# Side-chain substitutions in a minibinder against NodN

The target was the bacterial nodulation protein NodN, or possibly one domain of it. Its binding site consisted of strands bearing both hydrophobic and basic side chains, flanked by a helix and loops that carried further lysines.

Target sequence: MTTPSITKLLTWKKNKEWTSKWFQVDQELINSFAKVTHDNQYIHIDPNKAKDTEYGTTIAHGFLTMSLLSAMYYDAIPQIEGLKMGINIGFDRLRFLAPVKSTDKIRGVFKLSKITEKSPDVIKLTWSTKVEIEGNAKPALLAIWIERQYF

Starting binder, 86 residues: NFPIGKLVALDKKDLIKASKQLKADIQSGKTDYSKQEYEDLEFILYFYKINHNEQNDPQDSEEDRATSKELQKVLDDFIAVVRKLL

Here is the predicted structure of the unmutated complex.
């Protein structure tokens, strides 16, 4: 039974943005991501070398910022009644536009831009997604994020 | 040069105005963007085309629908200009 869920999603689509809380990015978070992904480039993990770069400090991996989209989504987006499972399908496009410094706060901003009913129980959602950096007009990333929801 | 990242903060009407002006400035040679800046601009425009792609919603006024239609045309035209420069 997907009719009430689709009706609710249609009301979400129109000019409705959801914004997460600010997430603090710090060196400990970056170091943890570096360890688990084996990406130990000095621009991420070595403050002494990174201070001499154009960034003036260490920066988060682009993929760390992207990976935090899940946490931002769960913070920002209301739970949909009747949802059994949501599957991350991927991105139509994603581009990293500004570096996230190890002292920055970031947040997700999500707008439901397209709803496609595949069957009564299966809906594809397309989200216009940006990650804002506190105090910076240029976002860390923009993405067209695609998920599939099963009801 | 107009800072292309500032397009991200504009509402539909301001985005229409800024996009028309920036396209004109690019076409008349008033700007000096790098290749990377044109790539970023192309994606920002595409993002906003998707972001403001309004499906029919009975709560929309006729004015809102007309603005959304104009934005789509403006963005399509501007994307085409930027892609020729890439």
């Amino acid at each position: 039974m997907t009719t009430p869920s689709i009706t609710k999603l249609l009301t979400w689509k129109k000019n409705k943005e959801w914004t997460s809380k600010w997430f603090q990015v710090d060196q400990e978070l970056i170091n943890s991501f570096a360890k688990v992904t084996h990406d130990n480039q000095y621009i991420h993990i070595d403050p002494n070398k990174a201070k001499d770069t154009e960034y003036g400090t260490t920066i988060a991996h682009g993929f760390l910022t992207m990976s935090l989209l899940s946490a931002m989504y769960y913070d920002a987006i209301p739970q949909i009644e009747g949802l059994k499972m949501g599957i991350n399908i991927g991105f139509d496009r994603l581009r990293f536009l500004a570096p996230v410094k190890s002292t920055d706060k970031i947040r997700g901003v999500f707008k439901l831009s397209k709803i496609t009913e595949k069957s009564p129980d299966v809906i594809k959602l397309t989200w216009s997604t940006k990650v804002e950096i506190e105090g910076n007009a240029k976002p860390a990333l923009l993405a067209i994020w695609i998920e599939r929801q099963y009801f | 040069n107009f800072p292309i990242g500032k397009l991200v903060a504009l509402d539909k009407k301001d985005l229409i105005k800024a996009s028309k002006q920036l396209k004109a400035d690019i076409q008349s040679g008033k700007t000096d963007y790098s290749k990377q800046e044109y790539e970023d601009l192309e994606f920002i425009l595409y993002f906003y085309k998707i972001n403001h792609n309004e499906q029919n919603d009975p709560q929309d006024s006729e004015e809102d629908r007309a603005t959304s239609k104009e934005l789509q045309k403006v963005l399509d035209d501007f994307i085409a200009v930027v892609r020729k420069l890439l």

In the starting design, binder helix 3 rested Phe43, Phe47 and Ile50 on the strands, while a following loop approached target Lys13 and Lys14. All structures and binding changes described here were computational predictions, not experimental observations. Each variant was made from, and compared with, the best design so far. Residues belong to the binder unless assigned to the target.

## Isoleucine in place of Phe47, tyrosine in place of Asn51

Predicted binding was far weaker with these helix 3 substitutions, and neither was kept. Phe47 had covered target Ser128, Thr129, Leu142, Ala143 and Ile144, while Asn51 had hydrogen-bonded to target Lys111 and Ser128. The variant could not be placed reliably, so the effects of losing one ring and adding another remained unresolved.

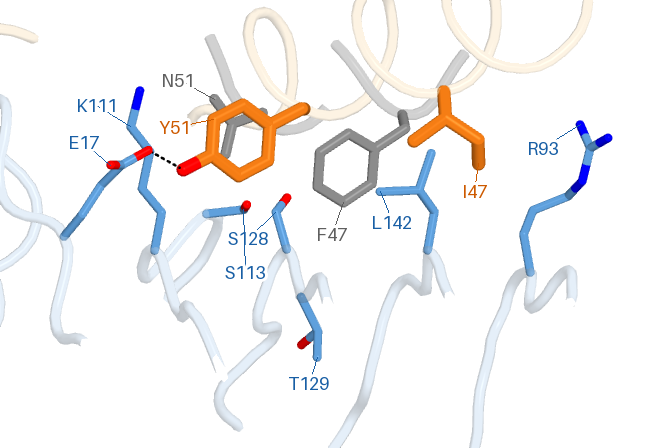
Isoleucine replacing Phe47 and tyrosine replacing Asn51 near target Lys111, Ser128 and Leu142, with old side chains gray, new ones orange and target residues blue. Only one of the repeated predictions is pictured each time, with dashes for its possible hydrogen bonds; a bond that most other predictions lack is treated as absent in the text.

## Tryptophan in place of Phe43, threonine in place of Phe47

This variant was also predicted to bind far worse. Phe43 had lain against target Arg93, Leu94, Arg95 and Leu142. No dependable complex emerged, but tryptophan may have crowded that surface, or the small, polar threonine may have left the neighboring hydrophobic patch uncovered.

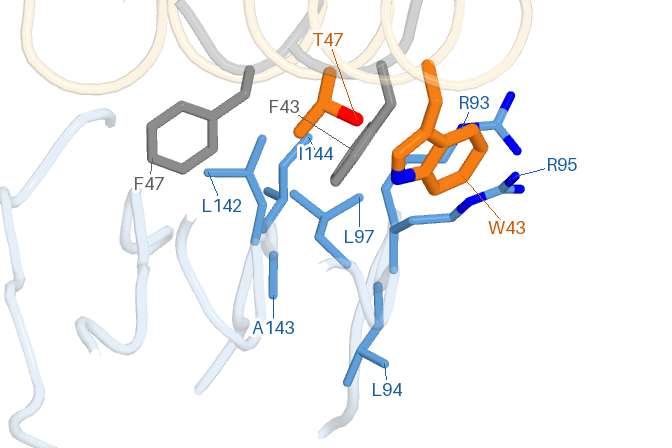
Tryptophan replacing Phe43 and threonine replacing Phe47 near target Arg93, Arg95 and Leu142.

## Glycine in place of Tyr46, phenylalanine in place of Asp60

Predicted binding improved, and both substitutions were carried forward. Gly46, in helix 3, gave up contacts with target Asp92 and Arg93. In the loop, Phe60 replaced a salt bridge to target Lys14 with packing, which lysine's long hydrocarbon stem permits. Nearby, Asp57 gained a salt bridge to target Lys13, and Gln59 hydrogen-bonded to the target backbone at Leu10 and Lys14. A better-seated loop may have outweighed the losses.

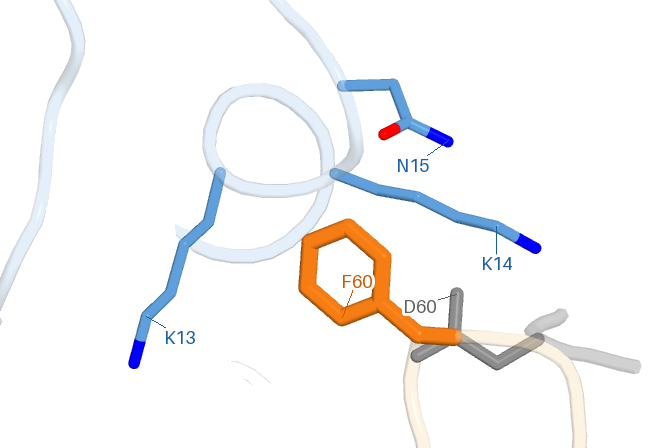
Phenylalanine replacing Asp60 beside target Lys13, Lys14 and Asn15.

## Lysine in place of Asn51, glutamate in place of Asp64

With stronger predicted binding, this variant became the best design so far. Lys51 lost asparagine's hydrogen bond to target Ser128 but lay along target Lys111 and Ser128 and formed a salt bridge with target Glu17. In helix 4, Glu64 paired with target Lys14, where the shorter aspartate had made no lasting contact. Extra reach plausibly helped at either position.

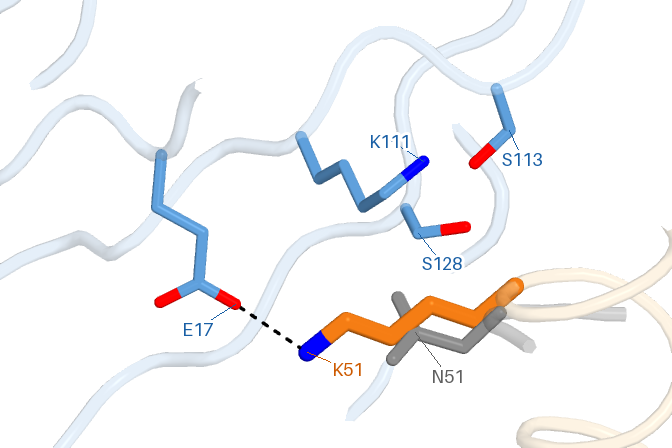
Lysine replacing Asn51 among target Glu17, Lys111 and Ser128.

## Arginine in place of Phe47, serine in place of Glu64

Predicted binding was greatly reduced, and the pair was discarded. Serine could not preserve the salt bridge to target Lys14, and arginine put a charge where a ring had met target Leu142 and Ile144. Burying that charge would probably be costly, although the modelled complex was too uncertain to show it.

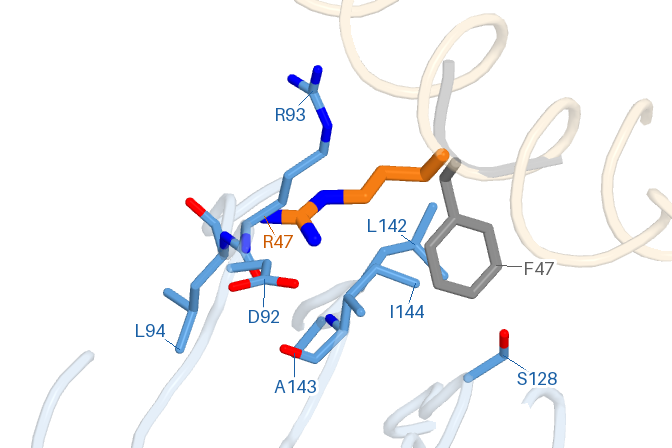
Arginine replacing Phe47 near target Leu142 and Ile144, with the variant superimposed on the earlier design's pose.

## Isoleucine in place of Phe47, phenylalanine in place of Ile50

The swapped arrangement was predicted to bind worse. Ile47 touched target Arg93, Leu142 and Ile144 but no longer reached target Ser128, Thr129 or Ala143. Phe50 kept target Ile144 and added target Ser113 and Thr126, while Asp40 lost its salt bridge to target Arg95. A ring one helical turn away apparently could not stand in for the ring at position 47.

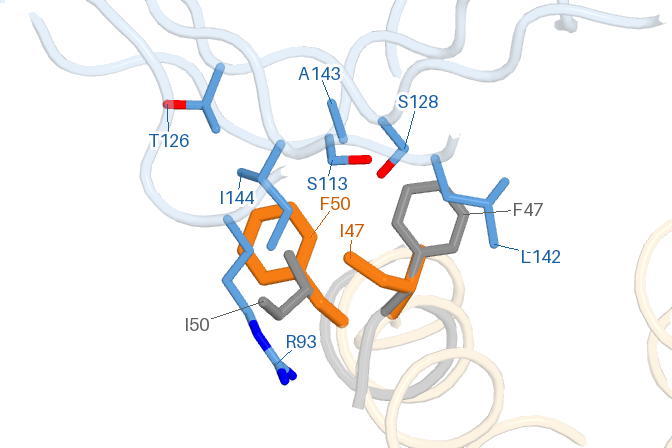
Isoleucine replacing Phe47 and phenylalanine replacing Ile50 near target Thr126, Leu142 and Ile144.

## Leucine in place of Val8, valine in place of Lys51

Predicted binding was weaker. In helix 1, Leu8 stayed against target Pro139 but exchanged target Lys130 for Leu142. Val51 touched only target Ser128, and the bridge from Asp40 to target Arg95 disappeared. The short, neutral valine could not pair with target Glu17, a likely part of the cost.

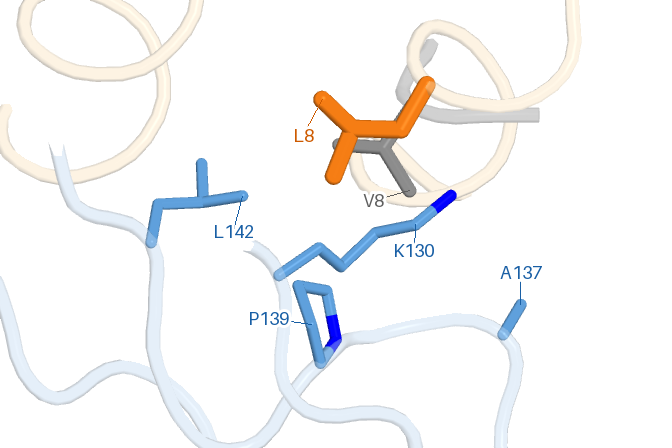
Leucine replacing Val8 near target Lys130, Pro139 and Leu142.

## Glutamine in place of Gly5, tryptophan in place of Glu64

These substitutions left predicted binding essentially unchanged and were not retained. In helix 1, Gln5 settled against target Ala137, which glycine had only grazed, and Ile4 gained contacts as Val8 lost them. Trp64 rested on target Asn15 instead of pairing with target Lys14, suggesting that this salt bridge was dispensable or its loss offset.

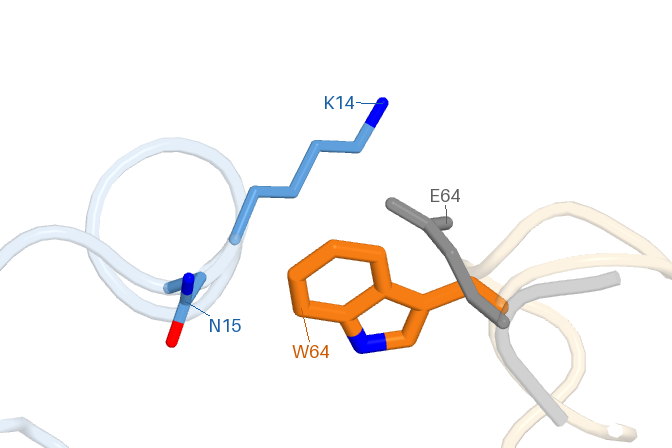
Tryptophan replacing Glu64 beside target Lys14 and Asn15.

## Aspartate in place of Glu54, alanine in place of Asp57

Together, these loop substitutions reduced predicted binding. Ala57 lost the salt bridge to target Lys13, and Asp54 took it over, whereas Glu54 had merely brushed target Lys111. Gln59 also let go of target Leu10. The location of the loop's acid therefore seemed to matter.

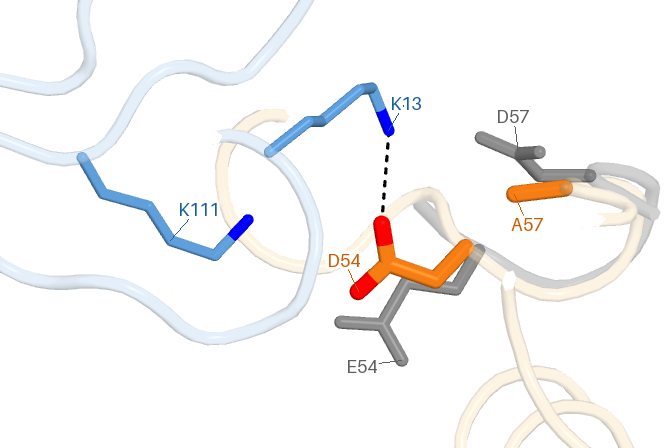
Aspartate replacing Glu54 and alanine replacing Asp57 near target Lys13 and Lys111.

## Asparagine in place of Glu54, glutamate in place of Phe60

The variant was predicted to bind worse. Position 54 remained peripheral, and Glu60 scarcely met target Lys14, against which the ring had packed. The bridge from Asp57 to target Lys13 vanished too. Complementary charge seemed a poor replacement for packing in this loop.

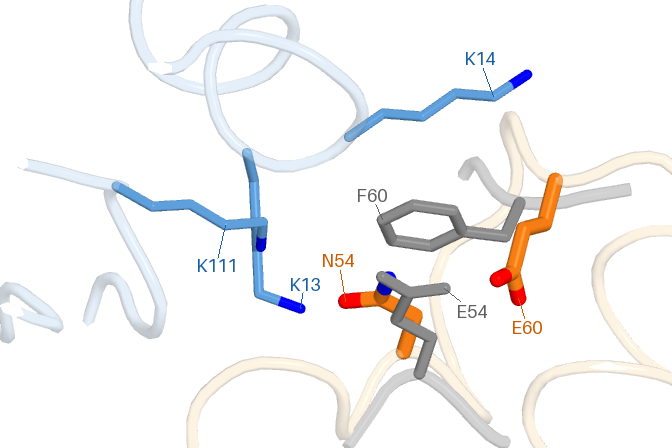
Glutamate replacing Phe60 and asparagine replacing Glu54 near target Lys13, Lys14 and Lys111.

## Tryptophan in place of Glu39, phenylalanine in place of Ile50

Predicted binding stayed about level, so the best design so far stood. In helix 3, Trp39 leaned on target Arg95, replacing a backbone hydrogen bond. Phe50 again extended beyond target Ile144 to Ser113 and Thr126, while Phe47 lost touch with target Thr129. The added bulk brought no net gain.

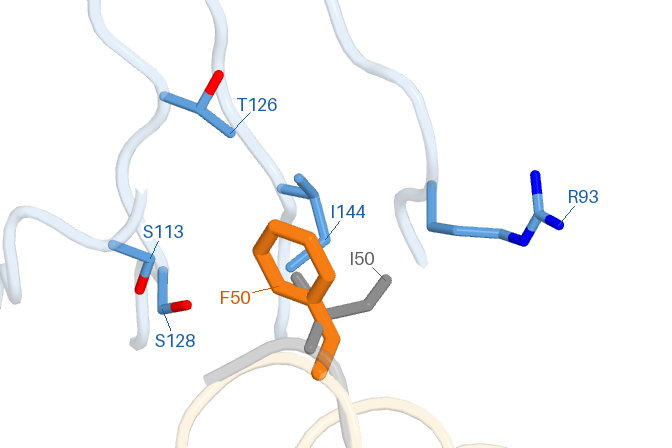
Phenylalanine replacing Ile50 near target Ser113, Thr126 and Ile144.

## Tyrosine in place of Phe47, lysine in place of Glu54

There was little change in predicted binding, and neither substitution was kept. Tyr47 preserved the ring's contacts and added a hydrogen bond to the backbone of target Thr129. That bond may only have repaid the cost of removing a hydroxyl from water. Lys54 lost glutamate's faint contact with target Lys111.

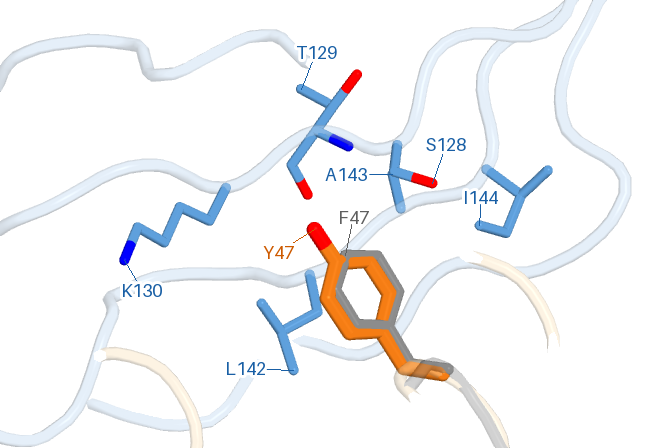
Tyrosine replacing Phe47 near target Thr129, Leu142 and Ile144.

## Tyrosine in place of both Asp40 and Phe47

This combination weakened predicted binding. Tyr40, in helix 3, still touched target Leu97 but forfeited aspartate's salt bridges to target Arg95 and Lys138. Tyr47 again bonded to target Thr129. Because it had been tolerated in the preceding variant, the missing acid was the likelier cause.

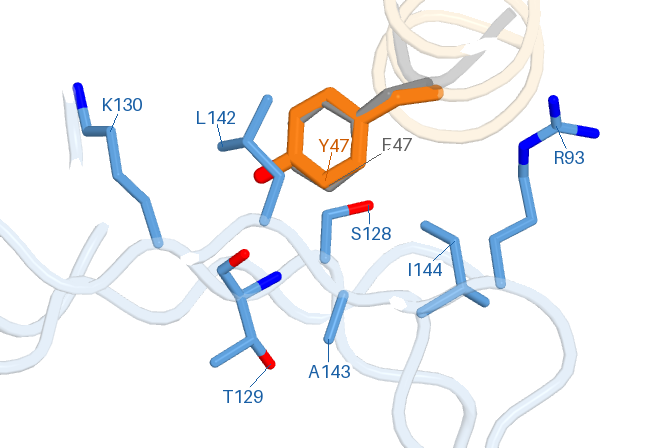
Tyrosine replacing Phe47 among target Ser128, Thr129 and Leu142.

## Asparagine in place of Asp57, aspartate in place of Glu64

Predicted binding was reduced despite the conservative chemistry. Neutral Asn57 lost the salt bridge to target Lys13, and the shorter Asp64 lost that to target Lys14, only skimming target Asn15. Either loss could have contributed, though the result echoed the variant containing Ala57.

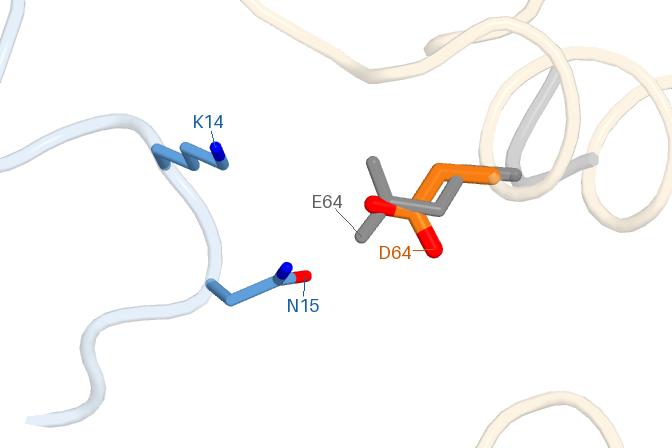
Aspartate replacing Glu64 beside target Lys14 and Asn15.

## Tyrosine in place of both Phe43 and Phe47

The variant was predicted to bind about equally well and was not adopted. Both rings kept their packing, and both gained hydrogen bonds to the target backbone, Tyr43 at Arg95 and Leu142, and Tyr47 at Thr129. Aromatic coverage appeared to matter more than these extra bonds.

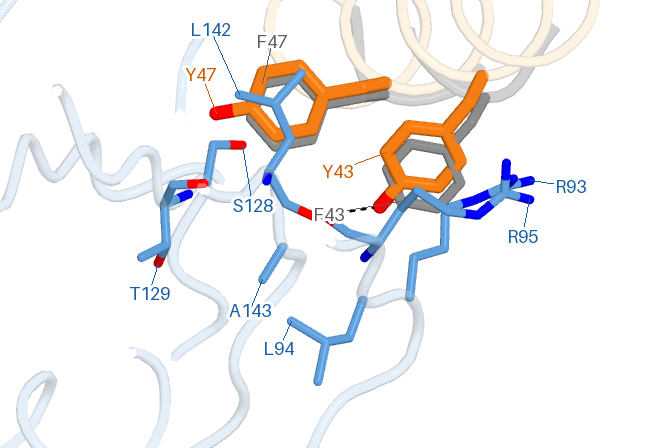
Tyrosines replacing Phe43 and Phe47 near target Arg95, Thr129 and Leu142.

## Aspartate in place of Ala9, leucine in place of Tyr48

Predicted binding was stronger, and both substitutions were kept. In helix 1, where alanine had made no lasting contact, Asp9 formed a salt bridge with target Lys130 despite the like charge of nearby target Glu132. Val8 shifted from target Pro139 to Leu142. Position 48, in helix 3, had no stable target contact before or after. The new bridge offered a plausible explanation, but an indirect effect of leucine was not excluded.

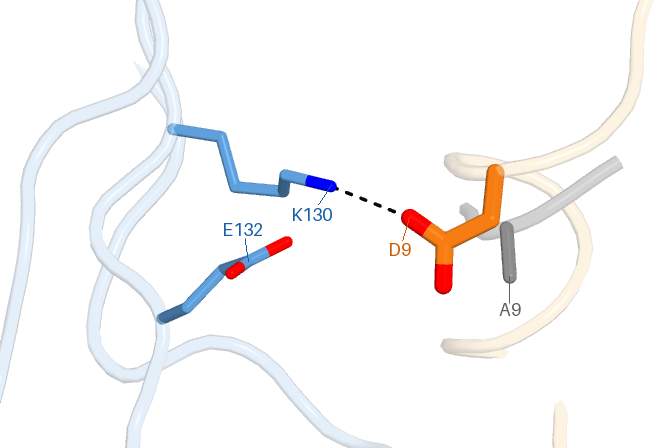
Aspartate replacing Ala9 beside target Lys130 and Glu132.

## The final design and the preferences of NodN

The best design overall carried Asp9, Gly46, Leu48, Lys51, Phe60 and Glu64, and was predicted to bind far better than the starting design.

Final sequence: NFPIGKLVDLDKKDLIKASKQLKADIQSGKTDYSKQEYEDLEFILGFLKIKHNEQNDPQFSEEERATSKELQKVLDDFIAVVRKLL

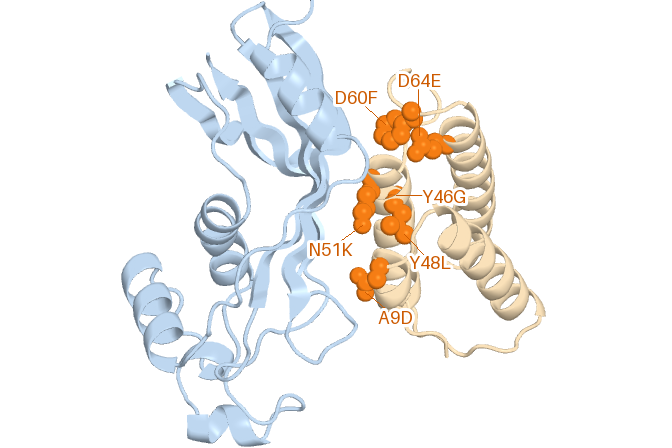
The final complex, with the target pale blue, the binder pale orange and side chains that differ from the start as orange spheres.

The predictions favored an aromatic center on helix 3, with phenylalanine or tyrosine at positions 43 and 47 covering the strands around target Leu142. Beside them, isoleucine sufficed at position 50.

Around this center, they favored well-placed charges: Asp40 against target Arg95 and Lys138, Asp57 against target Lys13, Asp9 against target Lys130, and Lys51 against target Glu17. At target Lys14, designs with a ring at position 60 fared better than those with an acid there, while the Glu64 bridge seemed less important.

Since substitutions came in pairs, these individual preferences remained inferences. On that basis, the predictions argued against a nonaromatic residue at position 47, a short neutral one at position 51, and removal of the acids at positions 40 and 57.